User: A tryptophan sits on a helix in the site I want to bind, on a DUF968 domain-containing protein from Vibrio.

The target sequence is: MIVTNTFNENLSEESKQNWLSYWNHFNNNEYQFCAEHNCINKHHHGVLVKQTGFSDDRLFVIPLCKEHSANFLNPIELDEKVSVVPAELSL

The starting minibinder is: QSAEERRKEATRAIFEAEIEELLKLESPAEILMGFRELMEAALRSMDAKLIETVFLRQLKAKKEIEAAQ

Here is the predicted structure of the unmutated complex.
């Protein structure tokens, strides 16, 4: 799955930390790594993304390391073990 | 300030007022359901500041409800 940045550069550090906790909640805190398929760094932020190639406006949360979160300029291919979480789920 | 930015600011004010009304409800379940509906609307708006506001206020409310139980 390939995803693109939406407006994560406009979200606060607090928001990105809480989006990570949100993602971890739906993944039972079991995956500790950045979602980029070649990355082995620990995740640091939850970020809001859209799925490439679909016309819907649905937003998903993925975990990224500090570097990939700060440099989300191009589409990211997700590791196959990473589940995306819709941003509208009830906590 | 463009008309679109003014509409976004007006929308944010409406959501802030609705959040204040939600927090007056007696039922934790109704408070959290109301936040879920506001969050769905915020996500559809694609307004980053609105999304952040509703998200952080929802988390604060959830923590306060859990602390009171």
């Amino acid at each position: 799955m390939i995803v693109t940045n939406t407006f994560n550069e406009n979200l606060s550090e607090e928001s990105k930390q809480n989006w990570l906790s949100y993602w971890n909640h739906f993944n039972n805190n079991e995956y500790q790594f950045c979602a980029e398929h070649n990355c082995i760094n620990k995740h640091h932020h939850g970020v809001l993304v859209k799925q490439t190639g679909f016309s819907d406006d649905r937003l998903f949360v993925i975990p990224l390391c500090k570097e990939h979160s700060a440099n989300f300029l191009n589409p990211i291919e997700l590791d196959e073990k990473v589940s995306v979480v819709p941003a509208e789920l009830s906590l | 300030q463009s008309a679109e930015e003014r509409r976004k600011e007006a929308t944010r004010a409406i959501f802030e007022a609705e959040i204040e009304e939600l927090l007056k409800l007696e039922s934790p379940a109704e408070i959290l359901m109301g936040f879920r509906e506001l969050m769905e609307a915020a996500l559809r708006s694609m307004d980053a500041k609105l999304i952040e506001t509703v998200f952080l206020r929802q988390l604060k409310a959830k923590k306060e409800i859990e602390a009171a139980q």

How do they meet?

Model: That tryptophan, target Trp19, lies against binder Met39 and Phe55, from the second and third helices. Every structure and binding outcome here is a computer prediction, with nothing measured at the bench.

User: What does Met46Trp + Glu52Thr do? Binder Met46, in a loop, rests on target Leu59, while Glu52, in the third helix, hydrogen-bonds to target Ser12 and touches Ser15.

Model: The pair is predicted to be harmful. The candidate has no reliable placement, so its contacts are unknown. Tryptophan may crowd the loop, or threonine may fall short of the serines, but neither mutation can be singled out.

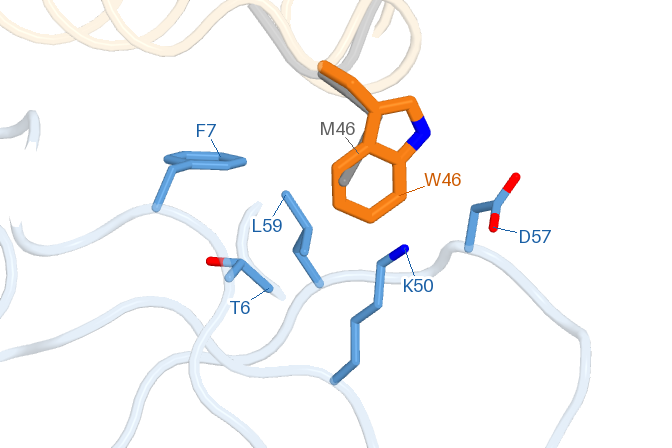
Met46Trp overlaid on the earlier pose near target Phe7 and Leu59, with the old side chain gray, the new one orange and target residues blue. Each close-up shows one of several predicted models, with close polar atoms joined by dashes; the text counts only contacts that most of the models share.

User: And Met39Leu + Leu43Val? In the second helix, Met39 touches target Trp19, and Leu43 touches target Ala87 and Glu88.

Model: This candidate is predicted to bind worse than the start. Its docking is uncertain too. Both replacements stay hydrophobic but have less reach, which might loosen the fit.

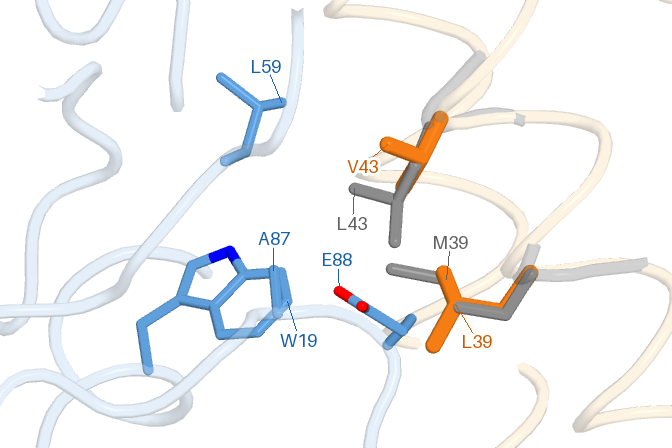
Met39Leu + Leu43Val overlaid on the earlier pose, with target Trp19, Leu59, Ala87 and Glu88.

User: What about Met46Gly alone, at the loop position against target Leu59?

Model: It is predicted to be harmful, so the start remains the running best. No dependable arrangement emerges. Glycine removes a hydrophobic side chain and makes the loop more flexible, and either could matter.

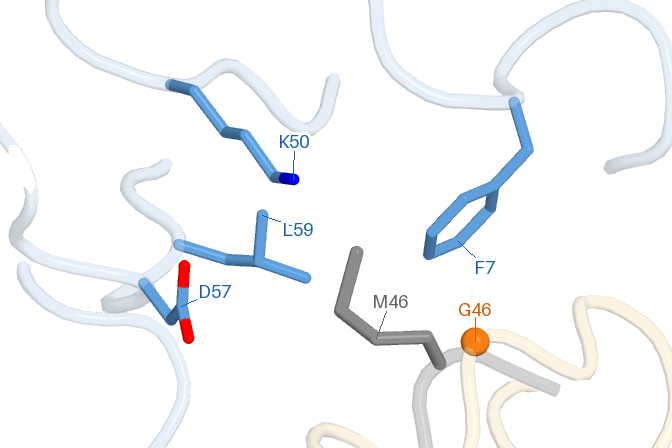
Met46Gly near target Phe7, Lys50, Asp57 and Leu59.

User: Glu40, in the binder's second helix, only grazes target Glu88. How does Glu40Lys fare?

Model: It is predicted to be helpful and enters the running best. Lys40 still only brushes Glu88, but charges act at a distance, so repulsion plausibly gives way to attraction.

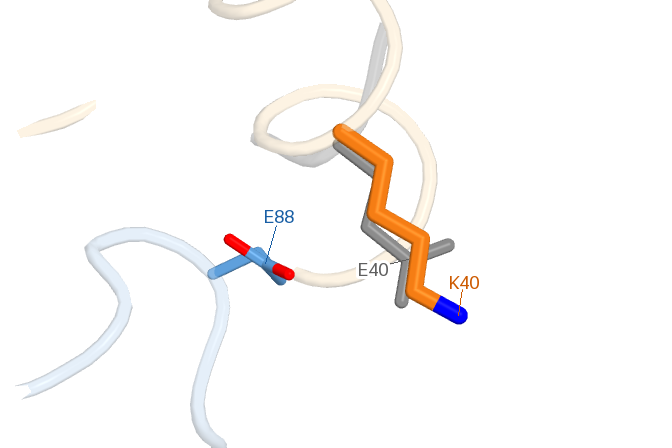
Glu40Lys beside target Glu88.

User: What about Glu52Asp? The glutamate touches target Ser15 and hydrogen-bonds to both the backbone and side chain of Ser12.

Model: This candidate is predicted to bind far better, and the mutation carries forward. Asp52 keeps those hydrogen bonds, adds one to target Ser15 and touches Leu11. Binder Ala48 also gains contact with target Asn10. Aspartate offers the same charge on a shorter arm, which probably fits the serines at the start of the target helix more closely.

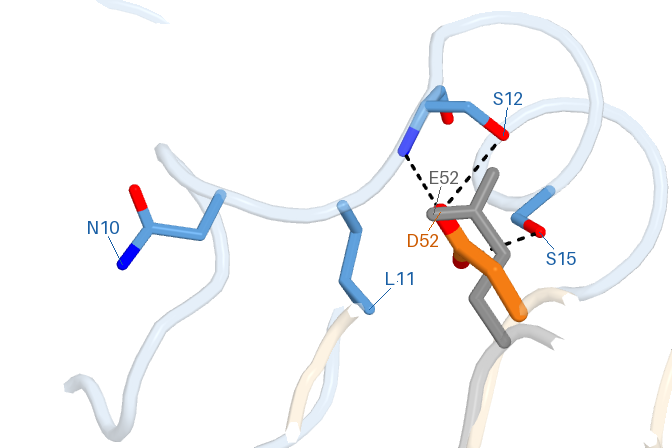
Glu52Asp with target Asn10, Leu11, Ser12 and Ser15.

User: And Glu21Arg + Arg36Asp? Glu21, in the first helix, has no lasting target contact, while Arg36, in the second, leans on target Ser90.

Model: Together they are predicted to be very helpful, and both join the running best. Arg21 stays off the interface, while Asp36 hydrogen-bonds to Ser90. That makes position 36 the more obvious explanation, but neither mutation is isolated.

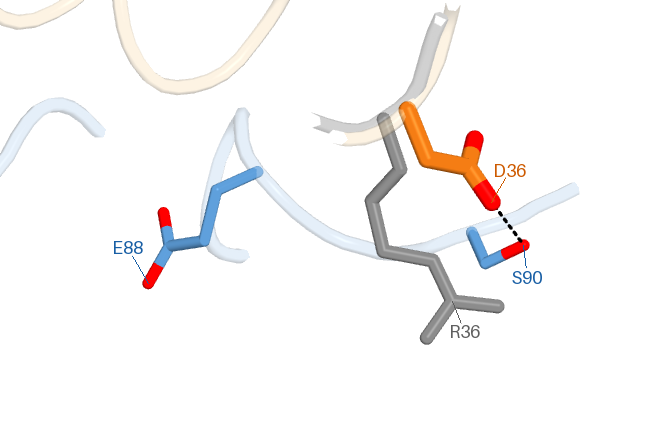
Arg36Asp with target Glu88 and Ser90.

User: Binder Gln58, in the third helix, has no consistent partner on the target. What does Gln58Met do?

Model: It is predicted to be harmless, without benefit, and is not kept. Met58 finds no partner either, and a new contact between binder Met46 and target Thr6 brings no evident gain.

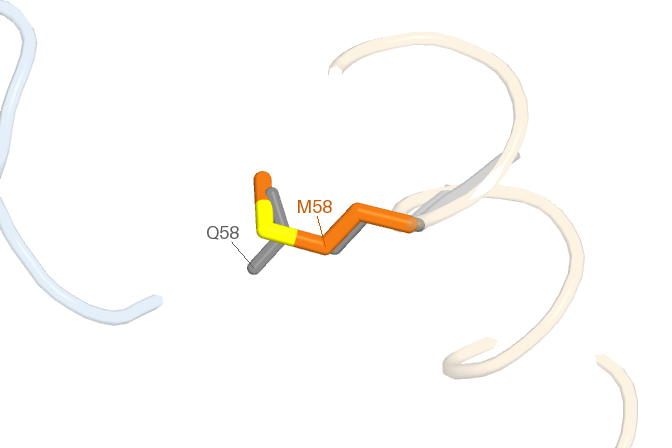
Gln58Met, with no target residue close enough to draw.

User: What if it is paired, as Ala10Pro + Gln58Met? Ala10, in the first helix, also lies outside the interface.

Model: Predicted binding is about the same, so the running best stands. Neither new residue engages the target, which may be why.

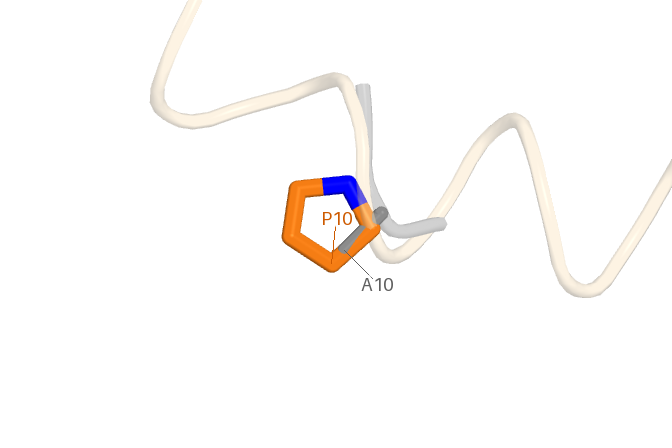
Ala10Pro from the paired candidate, with no target residue in drawing range.

User: How about Ala41Gly, at a second-helix position with no regular target contact?

Model: This is predicted to be harmless, and it is not carried forward. Gly41 also lacks a partner, so the lost methyl group seems unimportant to the interface.

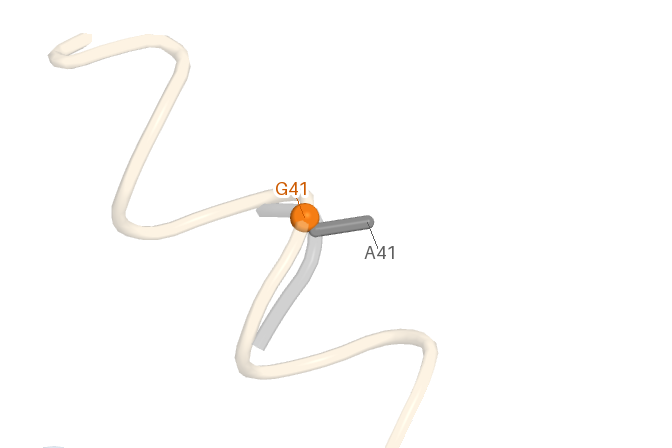
Ala41Gly, with no target residue near enough to show.

User: And Ala10Pro by itself, replacing that noncontacting alanine?

Model: The candidate is predicted to bind about as well as the running best, which stays. Pro10 makes no stable contact. Proline usually disrupts helices, so this says little about how well the binder would fold.

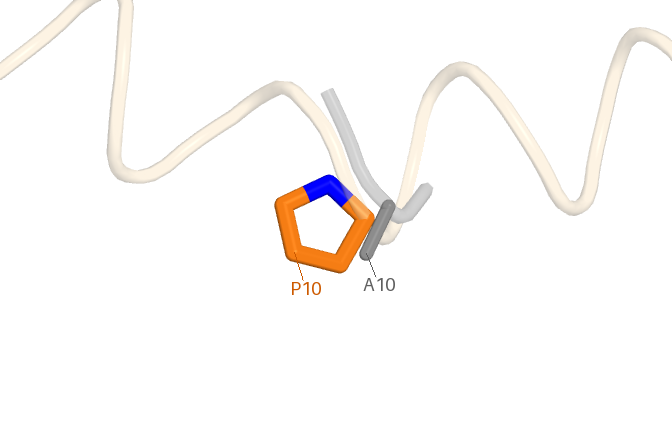
Ala10Pro alone, with no target residue nearby to draw.

User: Binder Lys8 is another first-helix residue off the interface. What does Lys8Arg change?

Model: It is predicted to be neutral and is left out. Arg8 preserves the positive charge and likewise has no hold on the target.

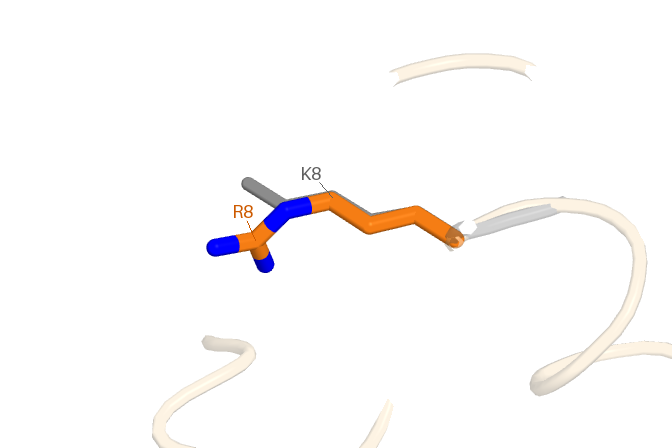
Lys8Arg, with no target residue within the close-up.

User: In the running best, Leu43 nestles against target Leu59, Ala87 and Glu88. What happens with Leu43Met?

Model: The candidate is predicted to bind far worse, so leucine stays. Met43 keeps target Leu59 and Ala87 and reaches Trp19, but loses Glu88. This spot seems to prefer leucine's particular size and branching. The earlier valine candidate fits that reading, though it carries a second mutation.

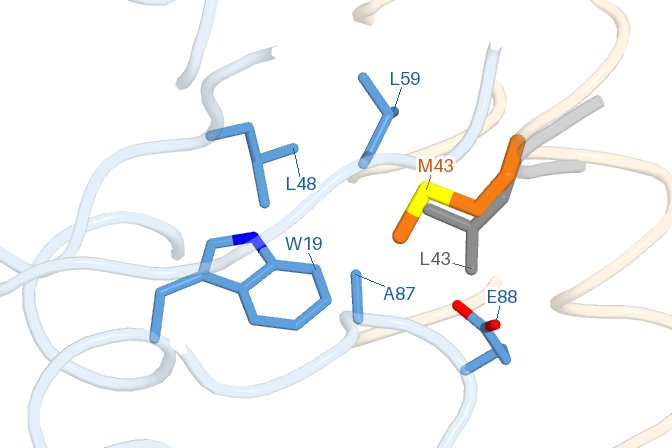
Leu43Met among target Trp19, Leu48, Leu59, Ala87 and Glu88.

User: What about Glu9Ala + Ala41Gly? Neither original residue, in the first and second helices respectively, reliably touches the target.

Model: The combination is predicted to be harmless but no improvement, and is not adopted. Both replacements remain outside the interface, which probably explains it.

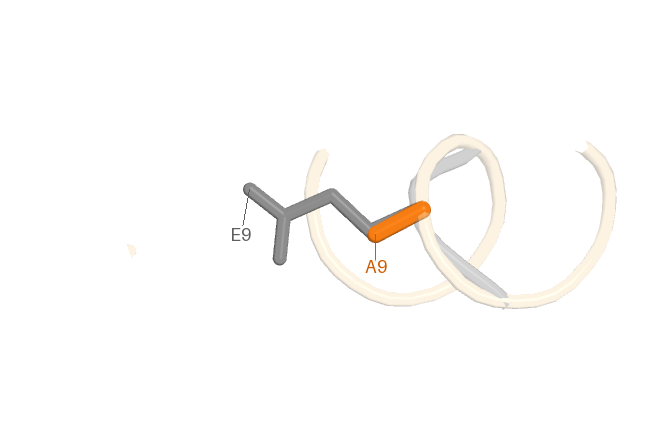
Glu9Ala, with no target residue close enough to appear.

User: Binder Phe55 lies against target Asn18 and Trp19. How does Phe55Leu do?

Model: It is predicted to be very harmful, and phenylalanine stays. Leu55 still touches Trp19 but trades Asn18 for target Ser15. Binder Asp52 loses its packing against target Ser12, while Asp36 gains some against target Ser90. The broad aromatic ring likely fills this surface, and seats the helix, in a way leucine cannot.

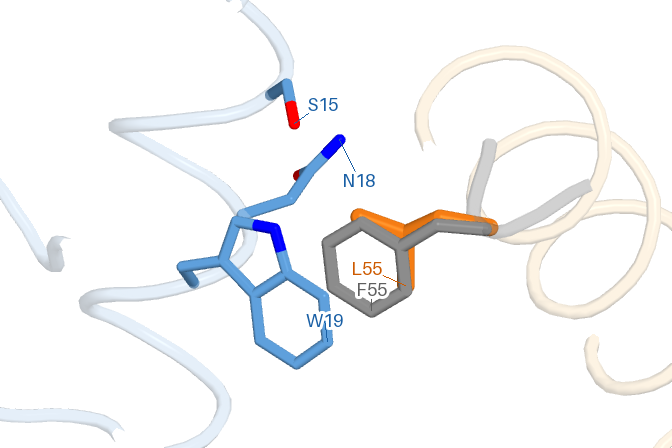
Phe55Leu with target Ser15, Asn18 and Trp19.

User: And Asp36His, where the aspartate hydrogen-bonds to target Ser90?

Model: That swap is predicted to be harmless, with no gain, so Asp36 remains. His36 rests on Ser90 without the hydrogen bond, suggesting the bond is dispensable. The earlier paired gain might instead come from removing Arg36 or from Glu21Arg; the contacts do not settle it.

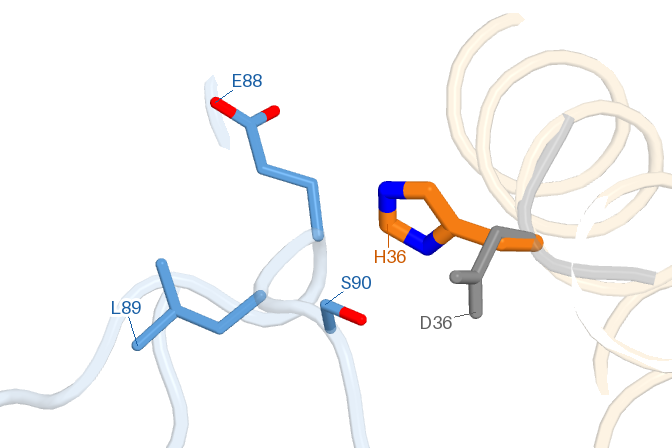
Asp36His beside target Glu88, Leu89 and Ser90.

User: What about Ala48Ser + Lys62Arg, in the third helix? Ala48 touches target Phe7 and Asn10, and Lys62 lies against target Leu91 and hydrogen-bonds to its backbone.

Model: This candidate is predicted to bind worse and is set aside. Ser48 keeps the same neighbors, while Arg62 touches Leu91 without the hydrogen bond. That loss could be responsible, as could a polar hydroxyl beside Phe7.

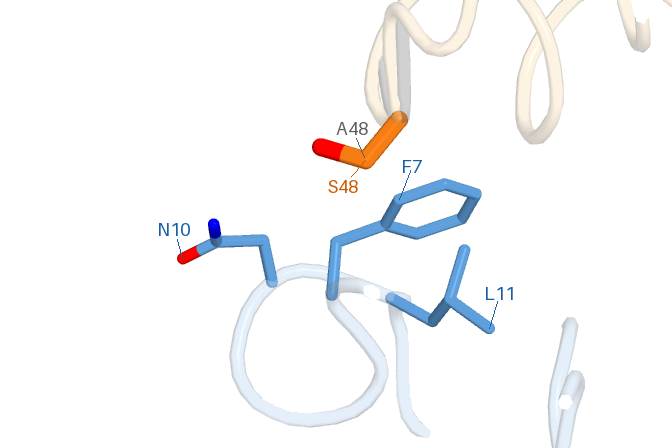
Ala48Ser near target Phe7, Asn10 and Leu11.

User: Which design is best overall?

Model: The one carrying Glu21Arg + Arg36Asp + Glu40Lys + Glu52Asp. It is predicted to bind far better than the start, with a confidently modelled interface.

Its sequence is: QSAEERRKEATRAIFEAEIERLLKLESPAEILMGFDELMKAALRSMDAKLIDTVFLRQLKAKKEIEAAQ

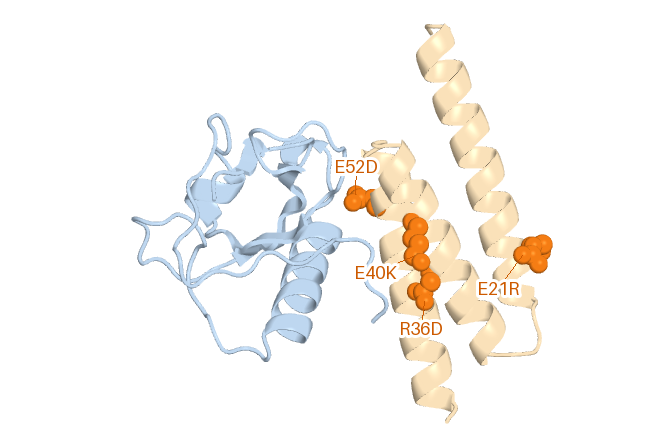
The final complex, with the target pale blue, the binder pale orange and side chains that differ from the start as orange spheres.

User: So what does this target want from a binder?

Model: The predictions most clearly favor a short acidic side chain at binder position 52 for target Ser12 and Ser15, an aromatic ring at 55 against target Asn18 and Trp19, and leucine at 43 against target Leu59, Ala87 and Glu88. They also favor a positive charge at 40 near target Glu88, and methionine at 46 against target Phe7 and Leu59.

Paired mutations give less direct support for keeping binder Met39 on target Trp19, a small nonpolar Ala48 by target Phe7, and Lys62 at target Leu91. Position 36 accepts aspartate or histidine alongside binder Arg21.

The changes to avoid are glycine at 46 and seemingly mild hydrophobic swaps at 43 and 55, where predicted binding appears to depend on shape as well as on hydrophobicity.